Side-chain replacements in a minibinder against a MoaD family protein

The target is a MoaD family protein from Methanobacterium.

Target sequence: MQKVEVKFLTRFIDITGEKTTTIEDAGDISQLIEALCEKYDETFRDVLLDEDGTVRDYLKVMVNGEDIRDLDGTETKLNDGDEIVMFQTIAGG

Starting binder sequence: PSERERRRREFLRAANRVLEGYWNRMYGPLRGRISPAEAAAFERLEASMAEILRRNPGVLPFAEAPDADFDALRAAYHRFLDELRAQ

A model of the two together, with the target as the first chain:
Amino acid sequence: MQKVEVKFLTRFIDITGEKTTTIEDAGDISQLIEALCEKYDETFRDVLLDEDGTVRDYLKVMVNGEDIRDLDGTETKLNDGDEIVMFQTIAGG
Amino acid sequence: PSERERRRREFLRAANRVLEGYWNRMYGPLRGRISPAEAAAFERLEASMAEILRRNPGVLPFAEAPDADFDALRAAYHRFLDELRAQ
Repeated sequence: MQKVEVKFLTRFIDITGEKTTTIEDAGDISQLIEALCEKYDETFRDVLLDEDGTVRDYLKVMVNGEDIRDLDGTETKLNDGDEIVMFQTIAGG
Repeated sequence: PSERERRRREFLRAANRVLEGYWNRMYGPLRGRISPAEAAAFERLEASMAEILRRNPGVLPFAEAPDADFDALRAAYHRFLDELRAQ
């Protein structure tokens, strides 16, 4: 059983109403996103992902301090005890 | 893009280069390399950004915020810098 901690900042705090949550049994970021959408609100996906299924350029999703864009994107594998952080940067485009 | 939008994007990119260092120390590869005073200042800026986003649920990214909200963001960023200098 994998347990990962997700920390929410900026816009994501308002969407979820929480600063942190724990998600079990998500094998990669894509599965984590599905779990979060099921837990909170279906609009979670639309806020986070563009039409190509890529994290929007003004948002960051980090695994253990590393941006998933520098890893395998939404296919980045997750391990027990991983820490995910989601937030909106001030720059875009 | 309009000249207004271009100038906003330039400001935001410059500010982001500064802020990227702080979120790396708050949440990223350099976590823990931030003083409590710096962390508190950054958290106040984050709170200001969150408030602006709450008022503008359809406005993403910040470059597209109404003038008053963008001015508030700019003021919050300068206040953040001032707090750091007061160290």

Nothing here comes from an assay: structures and effects on binding alike are a model's predictions.

1. The first step is A15Q/R31K. Binder Ala15, in helix 1, grazes target Ile90, while loop residue Arg31 forms a salt bridge with target Glu83, close to the like charge of target Lys7. What the variant does to predicted binding is reduce it sharply. No reliable complex emerges to show which replacement is responsible, and the starting design remains the running best.

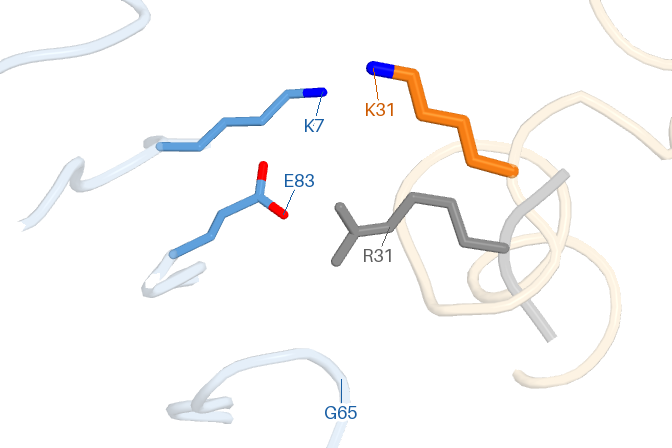
R31K beside target Lys7, Gly65 and Glu83, with the old side chain gray, the new one orange and target residues blue. The close-ups each come from a single predicted structure, whose polar contacts are dashed; the text follows the consensus of the predictions, so the two can differ.

2. M49F/F62L changes a helix 2 methionine resting on target Ile90 and a loop phenylalanine covering target Gln88, Thr89 and Ile90. The computed affinity trails that of the running best. The variant cannot be placed with confidence; since both positions stay hydrophobic, shape may matter here.

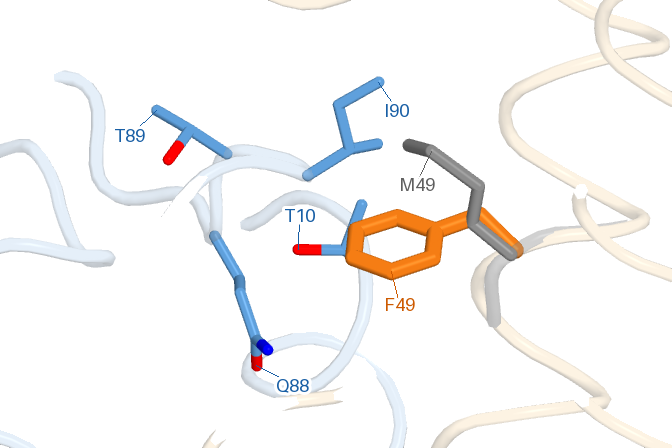
M49F overlaid on the earlier pose, near target Thr10, Gln88 and Ile90.

3. L12V/E46A shortens binder Leu12, which lies against target Ile90 from helix 1, and binder Glu46, which brushes target Leu9 and Thr10 from helix 2. The model says the pair greatly weakens the interface. It yields no dependable binding mode, so the cause stays open.

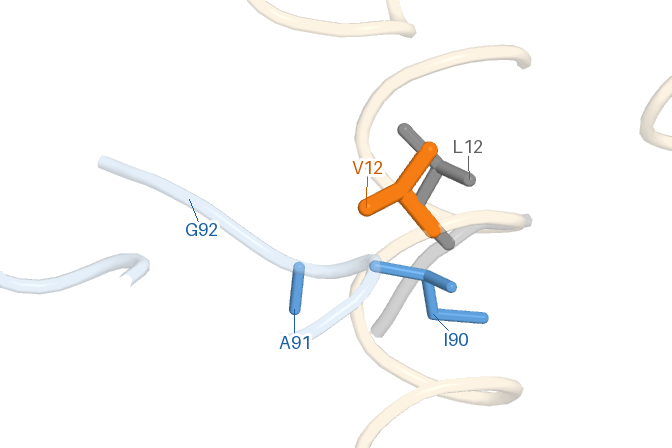
L12V overlaid on the earlier pose, near target Ile90, Ala91 and Gly92.

4. In R9A/P29K/R33Q, only the binder's loop residue Pro29 starts with a steady partner, target Gly65. The variant is predicted to bind more avidly than the running best, and all three replacements are kept. Binder Lys29 now lies against target Glu66 and forms a salt bridge with it. Charge pairing is a plausible reason, though the other replacements may contribute.

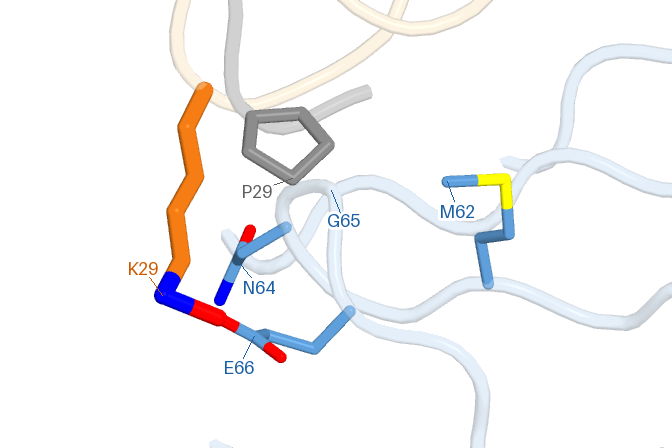
P29K beside target Asn64, Gly65 and Glu66.

5. A50I/R54Y/P57E/V59E spans helix 2 and the following loop. Binder Ala50, Arg54 and Val59 meet target Thr10, Asp14 and Tyr58 respectively, and binder Pro57 skims target Arg11. Predicted affinity for the target: much worsened. With no credible placement of the binder, crowding by the larger helix residues is only a conjecture.

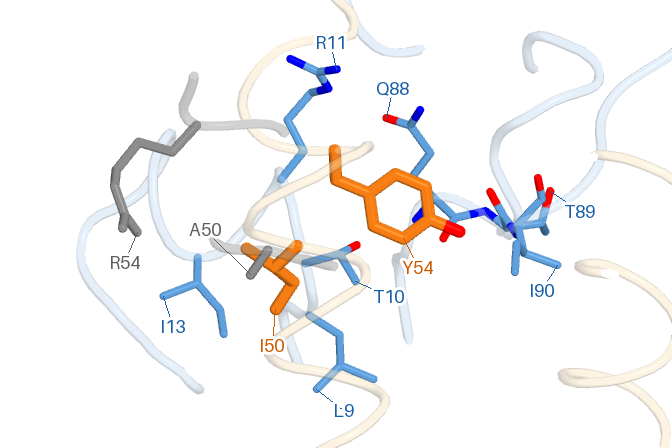
R54Y and A50I overlaid on the earlier pose, near target Thr10, Arg11 and Gln88.

6. L12K/M49A replaces two hydrophobic binder residues touching target Ile90, the leucine also reaching target Ala91. What the pair produces in the model is weaker binding. Binder Lys12 keeps only Ala91; binder Ala49 still meets Ile90, joined by Leu45 but no longer by Asn16. A charge and a methyl group probably cover an isoleucine poorly.

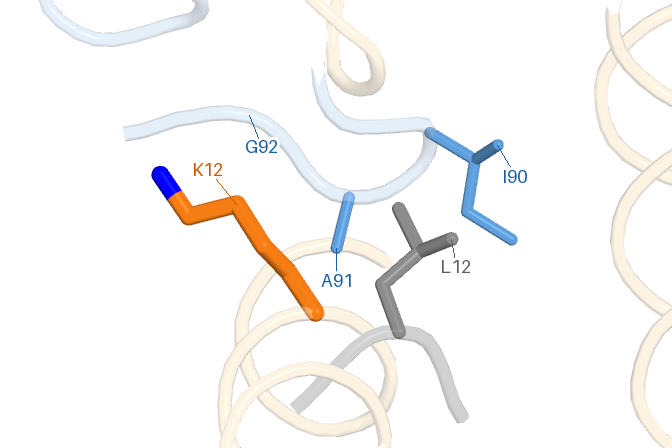
L12K beside target Ile90, Ala91 and Gly92.

7. L12V/L53T alters binder Leu12, on target Ile90 and Ala91, and helix 2 residue Leu53, on target Arg11 and Gln88. Its predicted effect, relative to the running best, is to reduce binding. Binder Val12 loses Ile90. Binder Thr53 keeps Arg11 and hydrogen-bonds to Gln88, but the backbone bond from binder Leu60 to Gln88 disappears. Contacts gained elsewhere apparently cannot compensate for the shorter side chains.

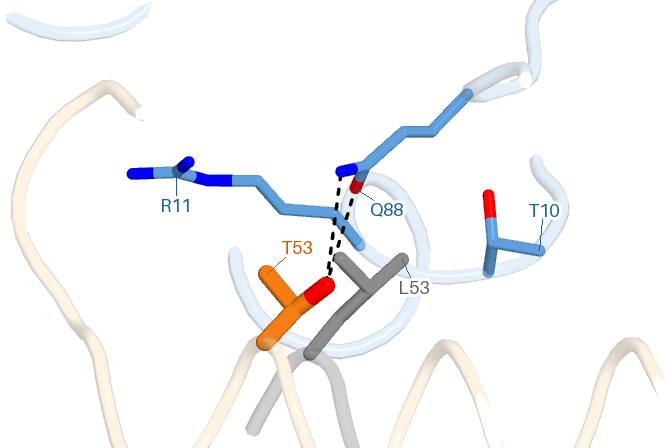
L53T beside target Thr10, Arg11 and Gln88.

8. E20G/L60G removes the side chains of binder Glu20, which has no steady partner, and loop residue Leu60, whose backbone hydrogen-bonds to target Gln88. The modelled affinity exceeds that of the running best, and both glycines carry forward. The backbone of binder Gly60 bonds to target Arg11 as well as Gln88. Glycine's flexibility may let the loop settle, although its effect is not separated from that of E20G.

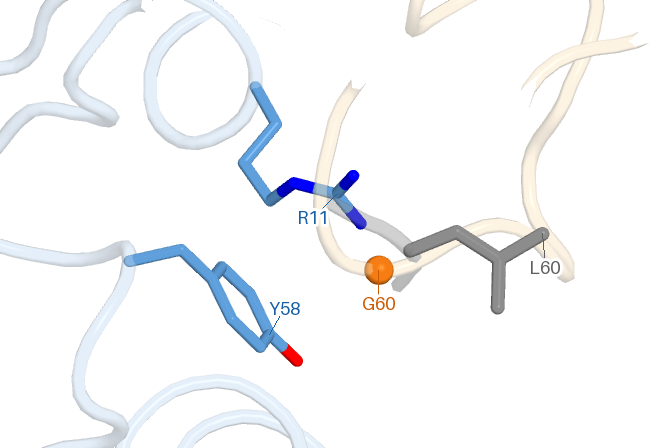
L60G beside target Arg11 and Tyr58.

9. R31I/P61A changes two binder loop residues: Arg31, paired with target Glu83, and Pro61, seated on target Tyr58. The model says this weakens the interface. Binder Ala61 retains Tyr58, but Ile31 finds no lasting partner, and binder Asn16 leaves target Ile90. The missing salt bridge is a likely cost, perhaps along with proline's rigidity.

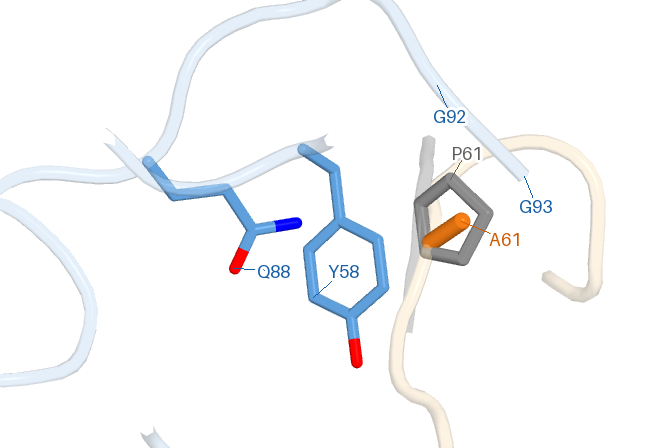
P61A beside target Tyr58, Gln88 and Gly93.

10. W23E/M49F/L53W involves binder Trp23, in helix 1, on target Phe87, Met49 on target Ile90, and Leu53 on target Arg11 and Gln88. The variant is expected to bind far less avidly than the running best. Binder Glu23 keeps Phe87 and gains a salt bridge to target Lys60, and binder Phe49 keeps Ile90. However, binder Trp53 trades Arg11 for target Thr10, and binder Gly60 and Phe62 lose Arg11 and Gln88 respectively. Added bulk may displace the loop, outweighing the new charge pair.

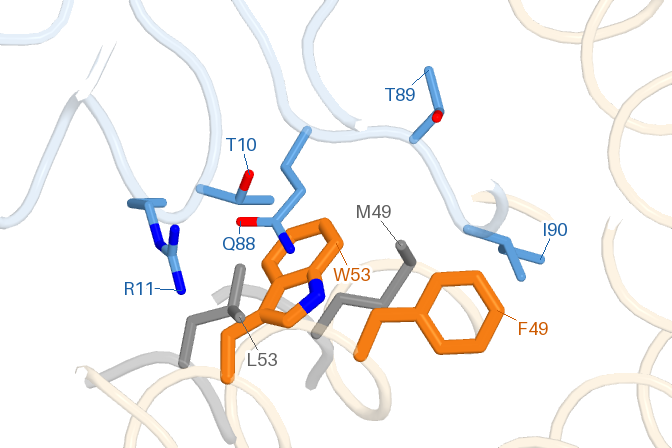
L53W and M49F beside target Thr10, Arg11, Gln88 and Ile90.

11. In N16Q/L30G/F42L/H78Y, only binder Asn16, in helix 1, starts in steady contact, with target Ile90 and Ala91. Computed affinity for the target: improved, and all four replacements are kept. Binder Gln16 preserves both contacts and hydrogen-bonds to the backbone of both residues, while binder Arg31 gains target Asn64. An extra methylene plausibly brings the amide within reach, though the other three changes may share the credit.

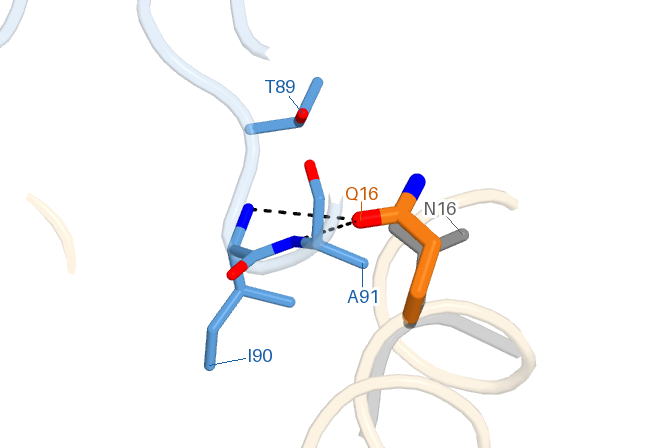
N16Q beside target Thr89, Ile90 and Ala91.

12. M49I/L53W/G60V changes binder Met49, on target Ile90, along with binder Leu53 and Gly60, which both engage target Arg11 and Gln88. What it produces is much weaker predicted binding. Binder Ile49 adds Gln88, and Trp53 spreads onto target Val47, Tyr58 and Leu59. Binder Val60 touches Tyr58 but lacks glycine's backbone bonds, and binder Ala15, Arg31 and Arg54 lose contacts. Broader local packing seems to compromise the overall fit.

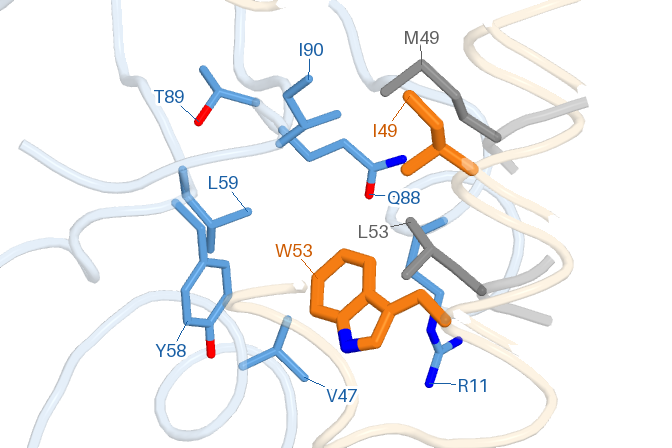
L53W and M49I beside target Arg11, Val47, Tyr58, Gln88 and Ile90.

13. M49F/L53H puts rings in place of binder Met49, against target Ile90, and Leu53, against target Arg11 and Gln88. What the variant does to modelled binding is reduce it greatly. Both positions keep their partners, and binder His53 adds hydrogen bonds. Yet binder Leu12 loses target Ala91, and Gln16 its bond to the target's Ile90 backbone, suggesting that rings on helix 2 shift helix 1.

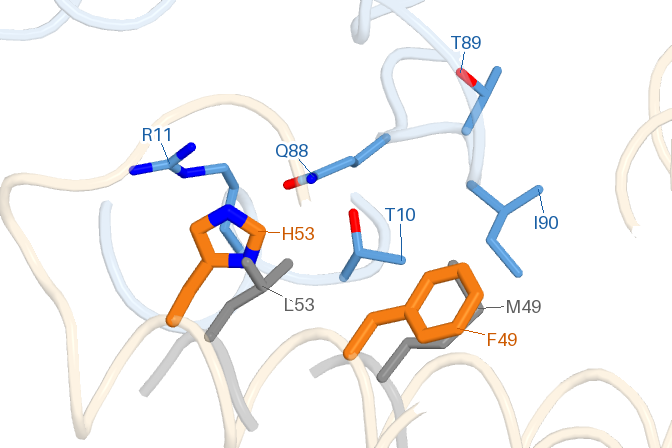
L53H and M49F beside target Arg11, Gln88 and Ile90.

14. F11R/Q16M/Y27F lies within helix 1. Binder Phe11 grazes target Ile90, Gln16 bonds to the target backbone, and Tyr27 rests on target Leu9 and Val85. The predicted affinity falls far short of that of the running best. No trustworthy complex is obtained. Methionine cannot reproduce the amide's hydrogen bonds, one possible cause among several.

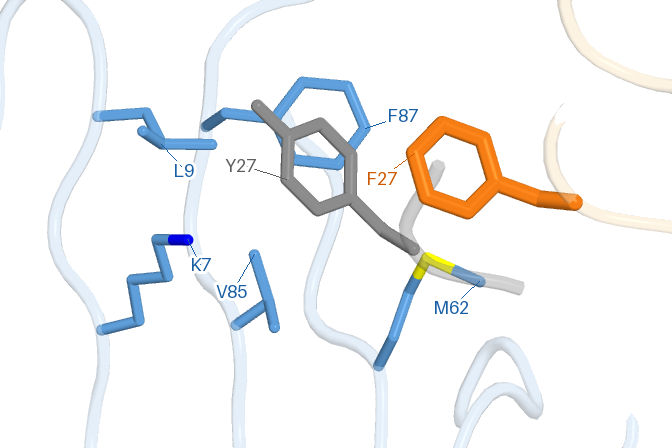
Y27F overlaid on the earlier pose, near target Leu9, Val85 and Phe87.

15. A50L/V59W enlarges binder Ala50, on target Thr10, and binder Val59, whose backbone bonds to target Arg11. The model says the pair severely weakens the interface. Those contacts survive, and binder Trp59 also leans on Arg11, but binder Gln16 loses its bonds to the target backbone and Met49 leaves target Ile90. The extra volume may lever the binder away from the target's tail.

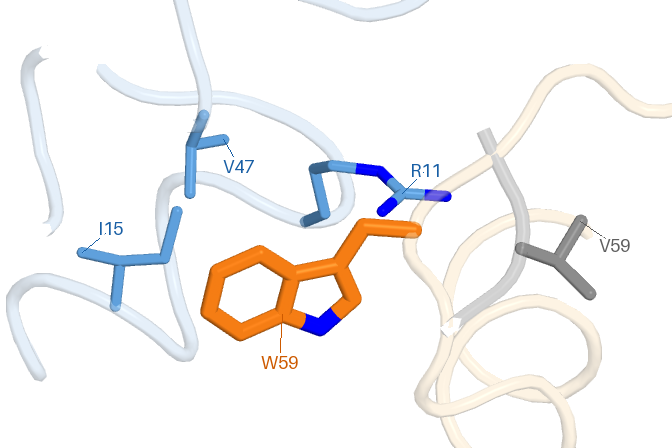
V59W beside target Arg11, Ile15 and Val47.

16. L12Y/Y27R/P61S/F62Y changes binder Leu12 and Phe62, both on target Ile90, Tyr27 on target Leu9 and Val85, and Pro61 on target Tyr58 and Gly93. The variant is expected to bind far less avidly than the running best. Its placement is uncertain, so contacts offer no explanation, though added polarity may suit these largely nonpolar partners poorly.

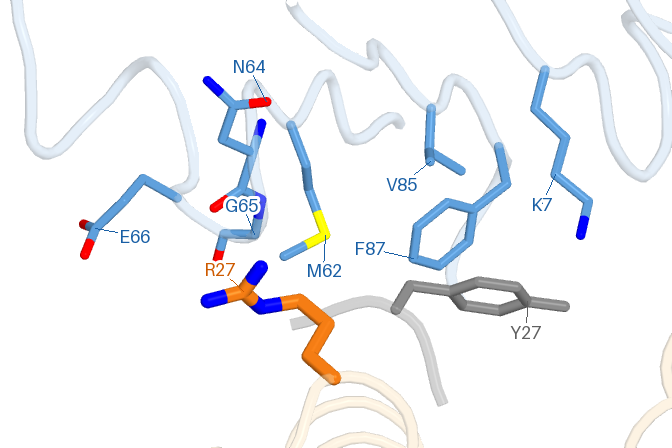
Y27R overlaid on the earlier pose, near target Met62, Val85 and Phe87.

The best design overall comes from step 11 and carries R9A/N16Q/E20G/P29K/L30G/R33Q/F42L/L60G/H78Y. It is predicted to bind far better than the start, through a confidently modelled interface.

Final binder sequence: PSERERRRAEFLRAAQRVLGGYWNRMYGKGRGQISPAEAAALERLEASMAEILRRNPGVGPFAEAPDADFDALRAAYYRFLDELRAQ

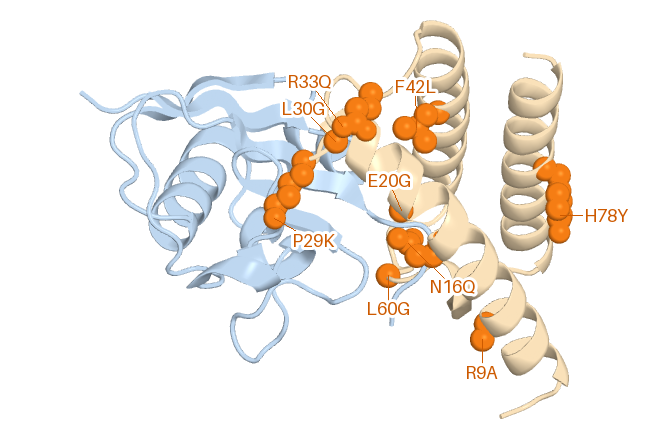
The final complex, with the target pale blue, the binder pale orange and side chains that differ from the start as orange spheres.

The predictions favor a hydrophobic cradle for target Ile90, built from binder Leu12, Ala15, Leu19, Trp23, Met49, Phe62 and Leu73, with glutamine at binder position 16 to bond to the backbone of target Ile90 and Ala91. Aromatic binder residues Trp23 and Tyr27 cover target Phe87, Leu9 and Val85, while positive side chains at binder positions 29 and 31 pair with target Glu66 and Glu83. Near target Arg11 and Gln88, the favored binder has leucine at 53 and glycine at 60, followed by a proline against target Tyr58.

Because every step combines replacements, these individual preferences remain inferences. The predictions disfavor extra bulk at binder positions 49, 50, 53 and 59, shortened or charged side chains in the cradle, and new local contacts made at the expense of backbone hydrogen bonds.